Designing a minibinder against autoinducer 2-degrading protein

The target is autoinducer 2-degrading protein from Spirochaetaceae.

Target sequence: MIAKPSQLSYRIGMEVRVVTICVKPEYYDQFEEVTAKNHAASLEEPGVVRFDVLKDEQNPGVYALYEMYRDSGAILAHKESRHYKAWRDQVEPMMEHPRHGMDFTLLYPEKTGKD

Starting binder: KTAAEEEREDAVFLYALLRKTKKNASRERKEEVVAMSKKAIAKKAKKTGDKAAAKKAKKTVELMLLGNSDLVDAEDIKLLVKHFIDELFAVLLQ

The predicted pose of the binder on its target:
Amino acid sequence: MIAKPSQLSYRIGMEVRVVTICVKPEYYDQFEEVTAKNHAASLEEPGVVRFDVLKDEQNPGVYALYEMYRDSGAILAHKESRHYKAWRDQVEPMMEHPRHGMDFTLLYPEKTGKD
Amino acid sequence: KTAAEEEREDAVFLYALLRKTKKNASRERKEEVVAMSKKAIAKKAKKTGDKAAAKKAKKTVELMLLGNSDLVDAEDIKLLVKHFIDELFAVLLQ
Repeated sequence: MIAKPSQLSYRIGMEVRVVTICVKPEYYDQFEEVTAKNHAASLEEPGVVRFDVLKDEQNPGVYALYEMYRDSGAILAHKESRHYKAWRDQVEPMMEHPRHGMDFTLLYPEKTGKD
Repeated sequence: KTAAEEEREDAVFLYALLRKTKKNASRERKEEVVAMSKKAIAKKAKKTGDKAAAKKAKKTVELMLLGNSDLVDAEDIKLLVKHFIDELFAVLLQ
């Protein structure tokens, strides 16, 4: 058995993700309703710094989630939550294709106002 | 610590290692890490008989390092911890 290294040496700072979602036309209202509930619950998580839900004004049915987490453990905690799992199970059939997540480094601001 | 708490800590650490590797490594290095991970998973599964777990584990590693990691759920990470954590740490911490 390999000895586990210190987890503190592998913590990286703020994790930023942008998740693009393409929703079938018959589900626009339902998607927004379900996602509003996940948004509210996600903001109560101690590891979630931001959780913005964005709607593309030029391409109907295209949404983005702007997600900011304190670290990678916070992302995993989000994925373990009942509200995330409820959201995932309800909205996956609404999507035109699998959602796409992008990882970003936060360049500015250098500090958030929410610690 | 309880066994459940240790598994959770292992899952967090493994998840962080996979994300750090994806973020920091070249495409070529990530492909190498995936190949080494698949070999290590297959070797362990041959000894234990866990073929279904190995198939899922290989897909999870591939998605985390080369694919759409947003599709990886917490249960997928827990499966890696349960069956293949020593093998994956050996690869990822090189």

Every structure and every verdict on binding here comes from prediction, not from measurement.

Q: Binder A74, in helix 4, rests against target K79 and E80. What does A74->K do?

A: The mutant is predicted to bind far more weakly, so the starting design remains the running best. K74 makes a salt bridge with target E80 and touches L76, but no longer meets K79, and helix 1 loses contacts with target K4, Q7 and Y10. A long, positive side chain may fit poorly beside target K79 and shift the whole binder.

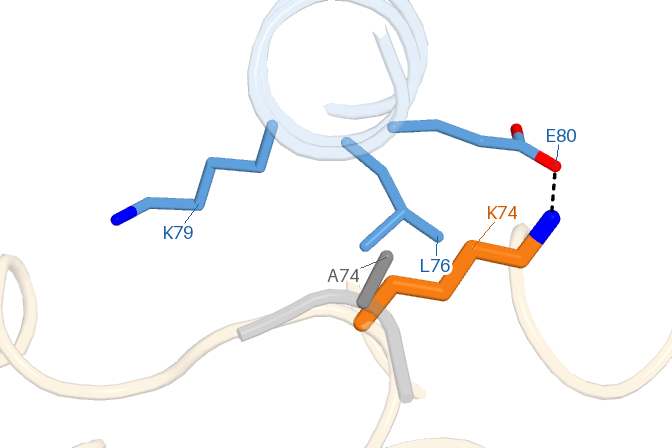
A74->K beside target L76, K79 and E80, with the old side chain gray, the new one orange and target residues blue. Throughout, dashed lines are the polar contacts of just the one model drawn; the description keeps to bonds found in a majority of the models.

Q: Binder K20, in helix 1, lies against target Y10. How does K20->L fare?

A: Predicted binding is about the same, and the mutation is set aside. L20 finds no lasting partner, and a few contacts elsewhere fade, which suggests that the lysine's contact with target Y10 contributes little.

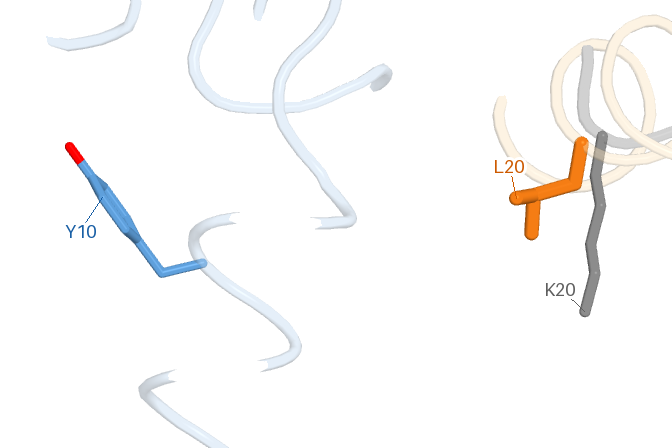
K20->L near target Y10.

Q: Binder A16, in helix 1, grazes target Y10 and S72, while binder E75, in helix 4, forms a salt bridge with target K85. What comes of A16->Y/E75->D?

A: The pair is expected neither to help nor to hurt, and is not kept. Y16 settles against target Y10, while the shorter D75 loses the salt bridge. A gain and a loss may cancel, or both may be unimportant.

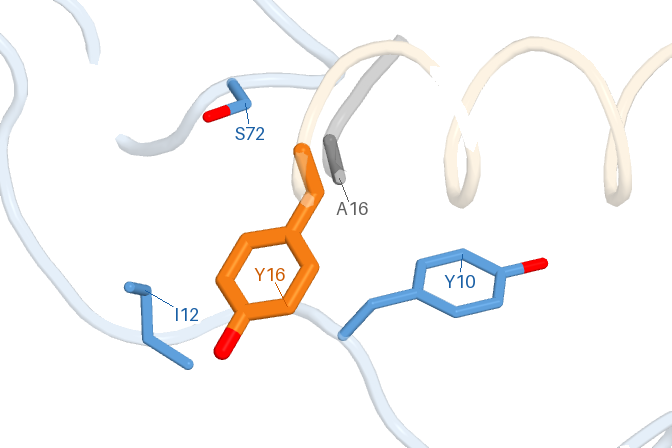
A16->Y with target Y10, I12 and S72.

Q: Binder K22, in helix 1, only just reaches target D103. What happens with K22->R?

A: The modelled interface improves, and this mutant becomes the running best. R22 forms a salt bridge with target D103, probably because arginine's longer reach and broad charged tip suit that carboxylate. The gain comes even as binder F13 and L17 lose contact with target Y10.

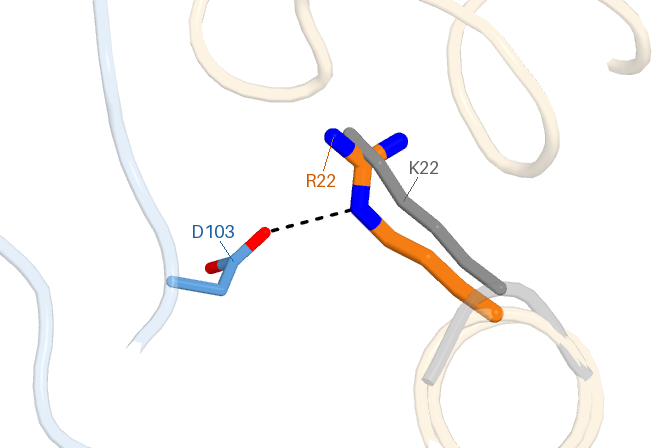
K22->R beside target D103.

Q: In the running best, binder K20 has no stable partner on the target. Does K20->Q change anything?

A: By the model, the mutant is about as likely to bind, so K20 stays. Both Q20 and binder L17 now lean on target Y10, another sign that contact with this ring is worth little.

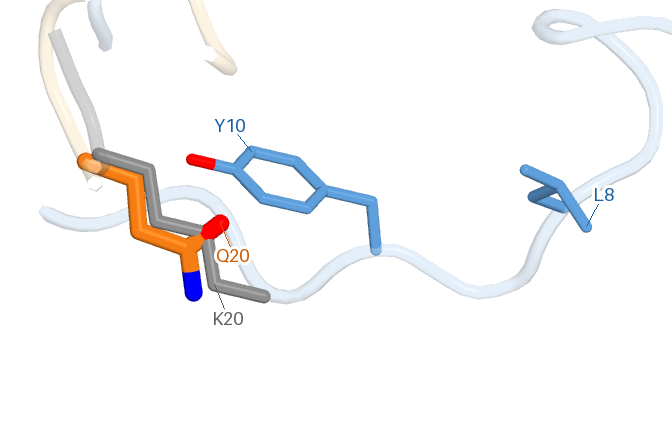
K20->Q with target L8 and Y10.

Q: Binder R8, in helix 1, lies against target E80 and forms a salt bridge with it. What is the effect of R8->Q?

A: Expected binding hardly moves, and R8 is retained. Q8 makes a hydrogen bond to target E80, so a positive charge seems unnecessary here.

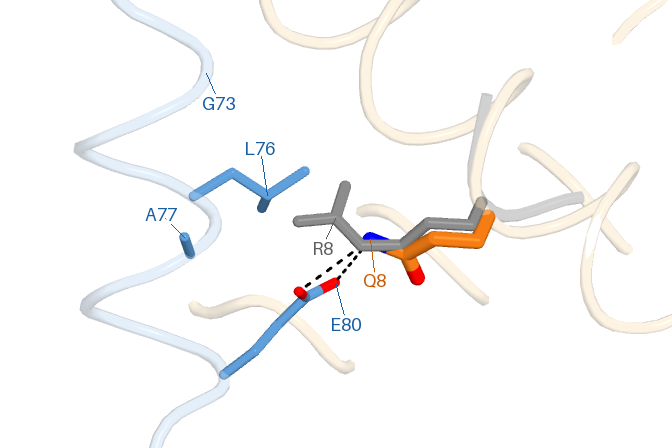
R8->Q with target G73, L76, A77 and E80.

Q: Binder L63, in helix 3, makes no sustained contact with the target. How does L63->A turn out?

A: This mutant is predicted to bind more tightly and takes over as the running best. A63 has no target partner either, but the nearby binder loop engages further: S69 hydrogen-bonds to target D103 and L71 meets target R99, although D70 comes near the like charge of target E67. The smaller side chain may act indirectly, by giving the loop room to settle.

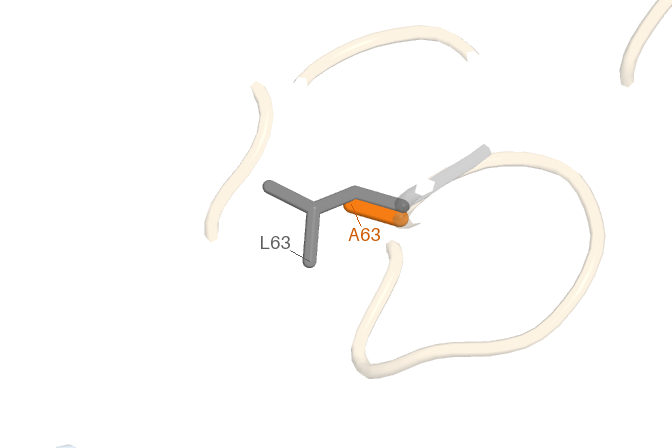
L63->A, with no target residue close enough to draw.

Q: With A63 in place, binder K20 still lacks a lasting target contact. What does K20->Q do in this setting?

A: The modelled interface is about as good as before, and the mutation is again left out. Q20 brushes target R11 and binder L93 reaches target L8, apparently to little effect.

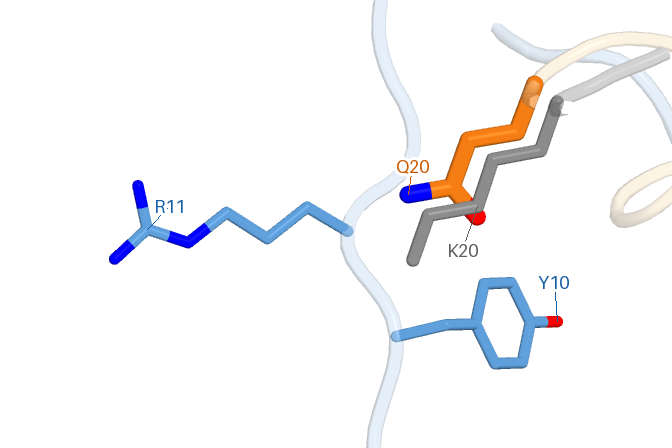
K20->Q with target Y10 and R11.

Q: Binder D10, in helix 1, began with a salt bridge to target K4 but now has no regular partner. What follows from D10->N?

A: Predicted binding holds level, so D10 remains. N10 does not engage the target either, which probably explains why removing the charge matters so little.

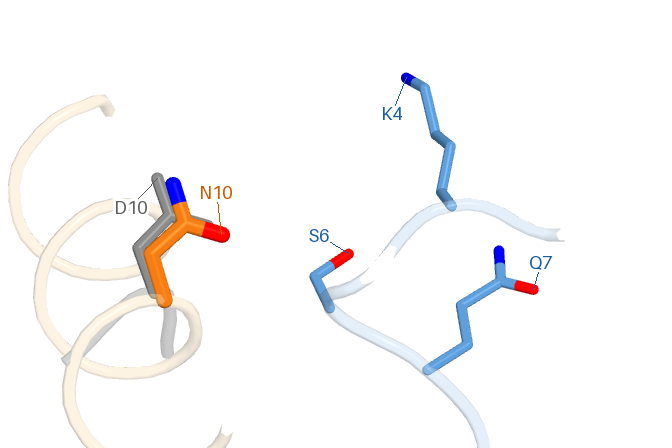
D10->N with target K4, S6 and Q7.

Q: Binder V12, in helix 1, lightly touches target G73 and L76, and binder M64, in helix 3, has no persistent target contact. What about V12->I/M64->E?

A: The mutant is expected to be a stronger binder, and both mutations enter the running best. I12 touches the same residues just as lightly, and E64 has no target partner, but binder K23 regains a salt bridge to target E15 seen in the starting design. Contacts at the mutated positions do not explain the gain, and this mutant alone cannot show which mutation is responsible.

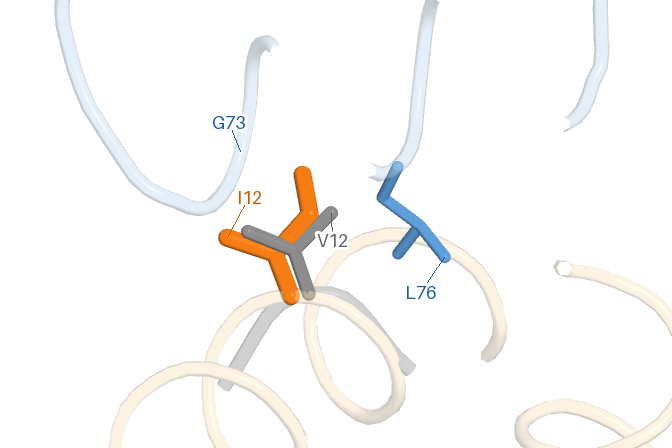
V12->I beside target G73 and L76.

Q: Binder R8 still forms its salt bridge with target E80. How does R8->N compare?

A: It is predicted to bind about equally well, and the running best stands. The short N8 loses hold of target E80, while binder E9 and F13 pick up target Q7 and the loop's contacts with target K79 rearrange. As with glutamine, the salt bridge from position 8 looks dispensable.

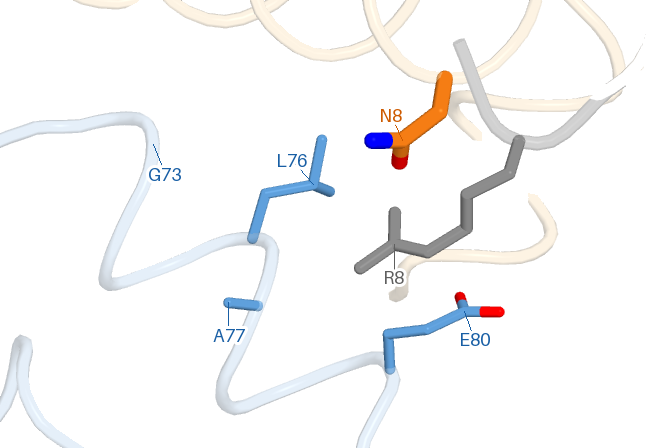
R8->N with target G73, L76, A77 and E80.

Q: Binder R19, in helix 1, forms salt bridges with target E15 and D103, touches S72 and sits near the like charge of R17. Binder R22 also pairs with target D103. What does R19->A/R22->A do?

A: By the model, the mutant is far less likely to bind, and both arginines stay. It cannot be placed reliably on the target, so no new contacts can be described. Alanines cannot pair with the target's acidic patch, which probably removes a main anchor, though the loss cannot be divided between the two mutations.

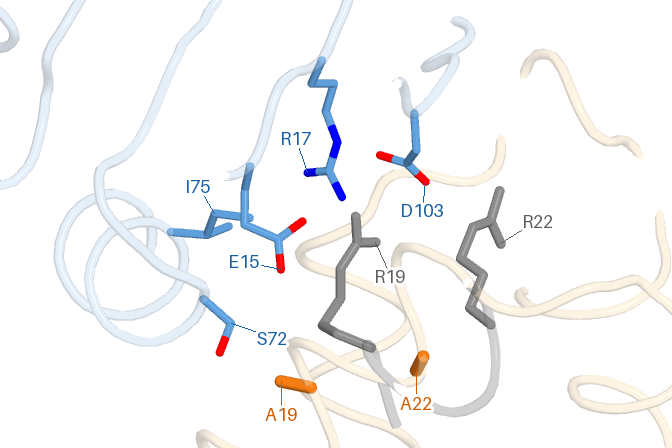
R19->A/R22->A laid onto the earlier design's pose, with target E15, R17, S72, I75 and D103.

Q: Binder I12 skims target G73 and L76. What happens when I12->V restores the original residue?

A: Expected binding is essentially unchanged, and the running best keeps I12. V12 makes only glancing contact with target L76. Since this mutant still carries E64, the earlier gain probably came from M64->E, by some indirect route.

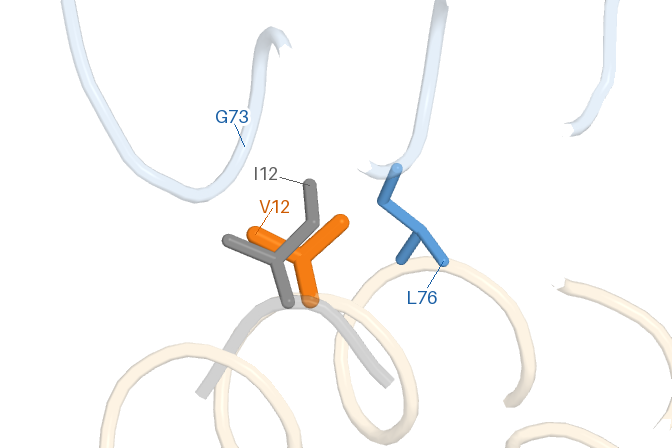
I12->V beside target G73 and L76.

Q: Binder A16 now has only a faint contact with target S72. What is the result of A16->V?

A: The modelled interface neither improves nor deteriorates, so A16 is kept. V16 rests on target Y10, as tyrosine did here, and again the added hydrophobic contact seems to bring little.

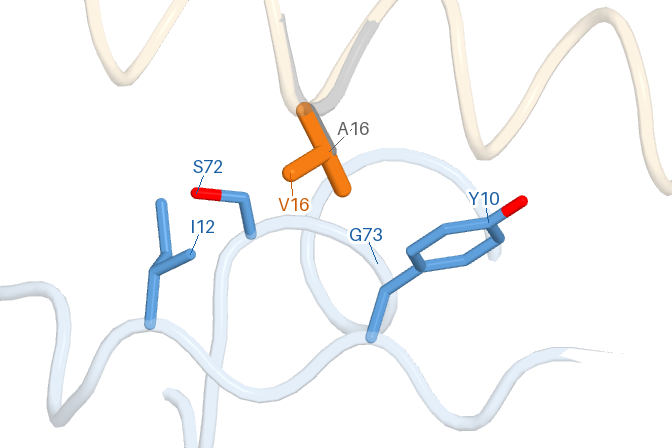
A16->V, with the old binder laid onto the new pose, near target Y10, I12, S72 and G73.

Q: Binder D70, in the loop, forms salt bridges with target R17, K79 and R99 and backbone hydrogen bonds with the last two. It also lies against target R17 and V19, close to the negative E67. How does D70->E fare?

A: Predicted affinity is much the same, and D70 stays. E70 keeps the salt bridges to target R17 and R99, the contact with V19 and the backbone bond to K79, but loses the K79 salt bridge and the R99 backbone bond. This largely basic site appears to accept either acid.

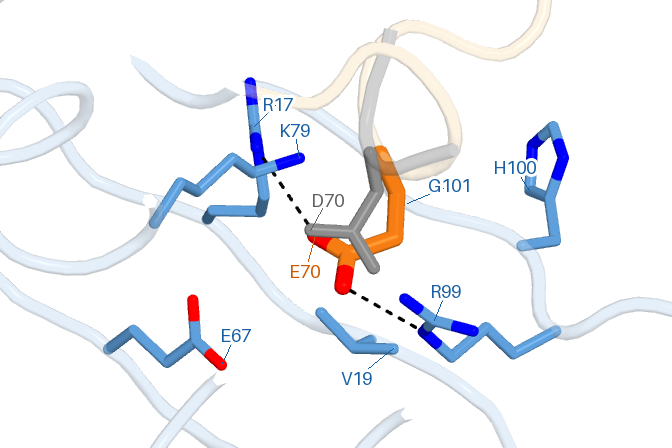
D70->E among target R17, V19, E67, K79 and R99.

Q: In the same loop, binder N68 hydrogen-bonds to the backbone of target R99 and G101 and touches H100, while binder L71 lies against target R99. What does N68->Q/L71->F bring?

A: The pair is expected to hurt, and is dropped. Q68 keeps the bond to target G101 and adds one to H100 but loses the one to R99, while F71 covers target P98 and R99. The longer amide may match the backbone less well, or the ring may crowd the loop; neither mutation is tested alone.

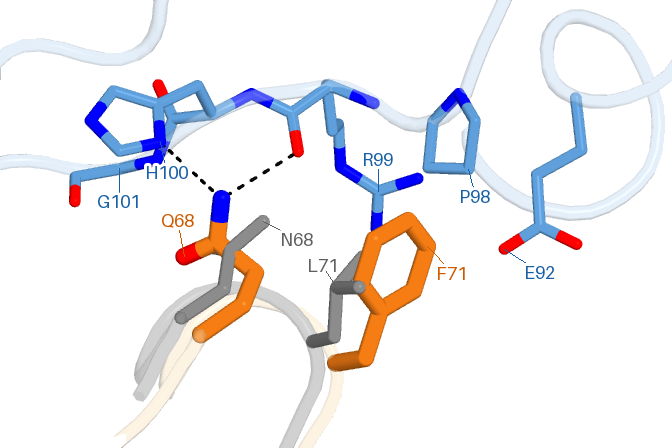
N68->Q/L71->F with target P98, R99, H100 and G101.

The best design overall carries V12->I/K22->R/L63->A/M64->E. It is predicted to bind far more tightly than the start, with a confidently modelled interface.

Final binder: KTAAEEEREDAIFLYALLRKTRKNASRERKEEVVAMSKKAIAKKAKKTGDKAAAKKAKKTVEAELLGNSDLVDAEDIKLLVKHFIDELFAVLLQ

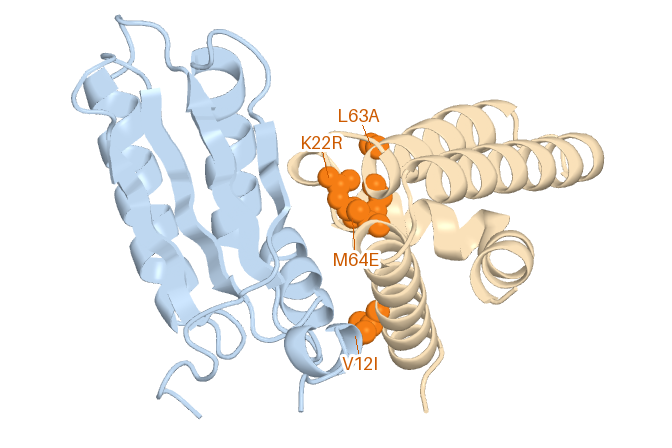
The whole final complex, with the target pale blue, the binder pale orange and side chains that differ from the start as orange spheres.

The predictions favor a binder that complements two charged patches on this target. Acidic E15 and D103 want long, positive side chains from binder helix 1: R19, R22 and K23, with arginine preferred to lysine at 22. Basic R17, K79 and R99 are well matched by an acid at binder position 70, either aspartate or glutamate. Around it, the binder's small polar N68 and S69 supply hydrogen bonds, and its D73 and E75 pair with target R88. Binder Y15 and I77 cover the hydrophobic target L76, though, like K23, S69 and D73, they are never mutated.

Away from direct contact, the model favors alanine at binder position 63 and probably glutamate at 64. It is largely indifferent to the mutations tried at 8, 10, 12, 16 and 20, and to extra contact with target Y10. It argues against replacing the binder's small A74 with lysine, stripping both arginines from 19 and 22, and enlarging N68 and L71 together.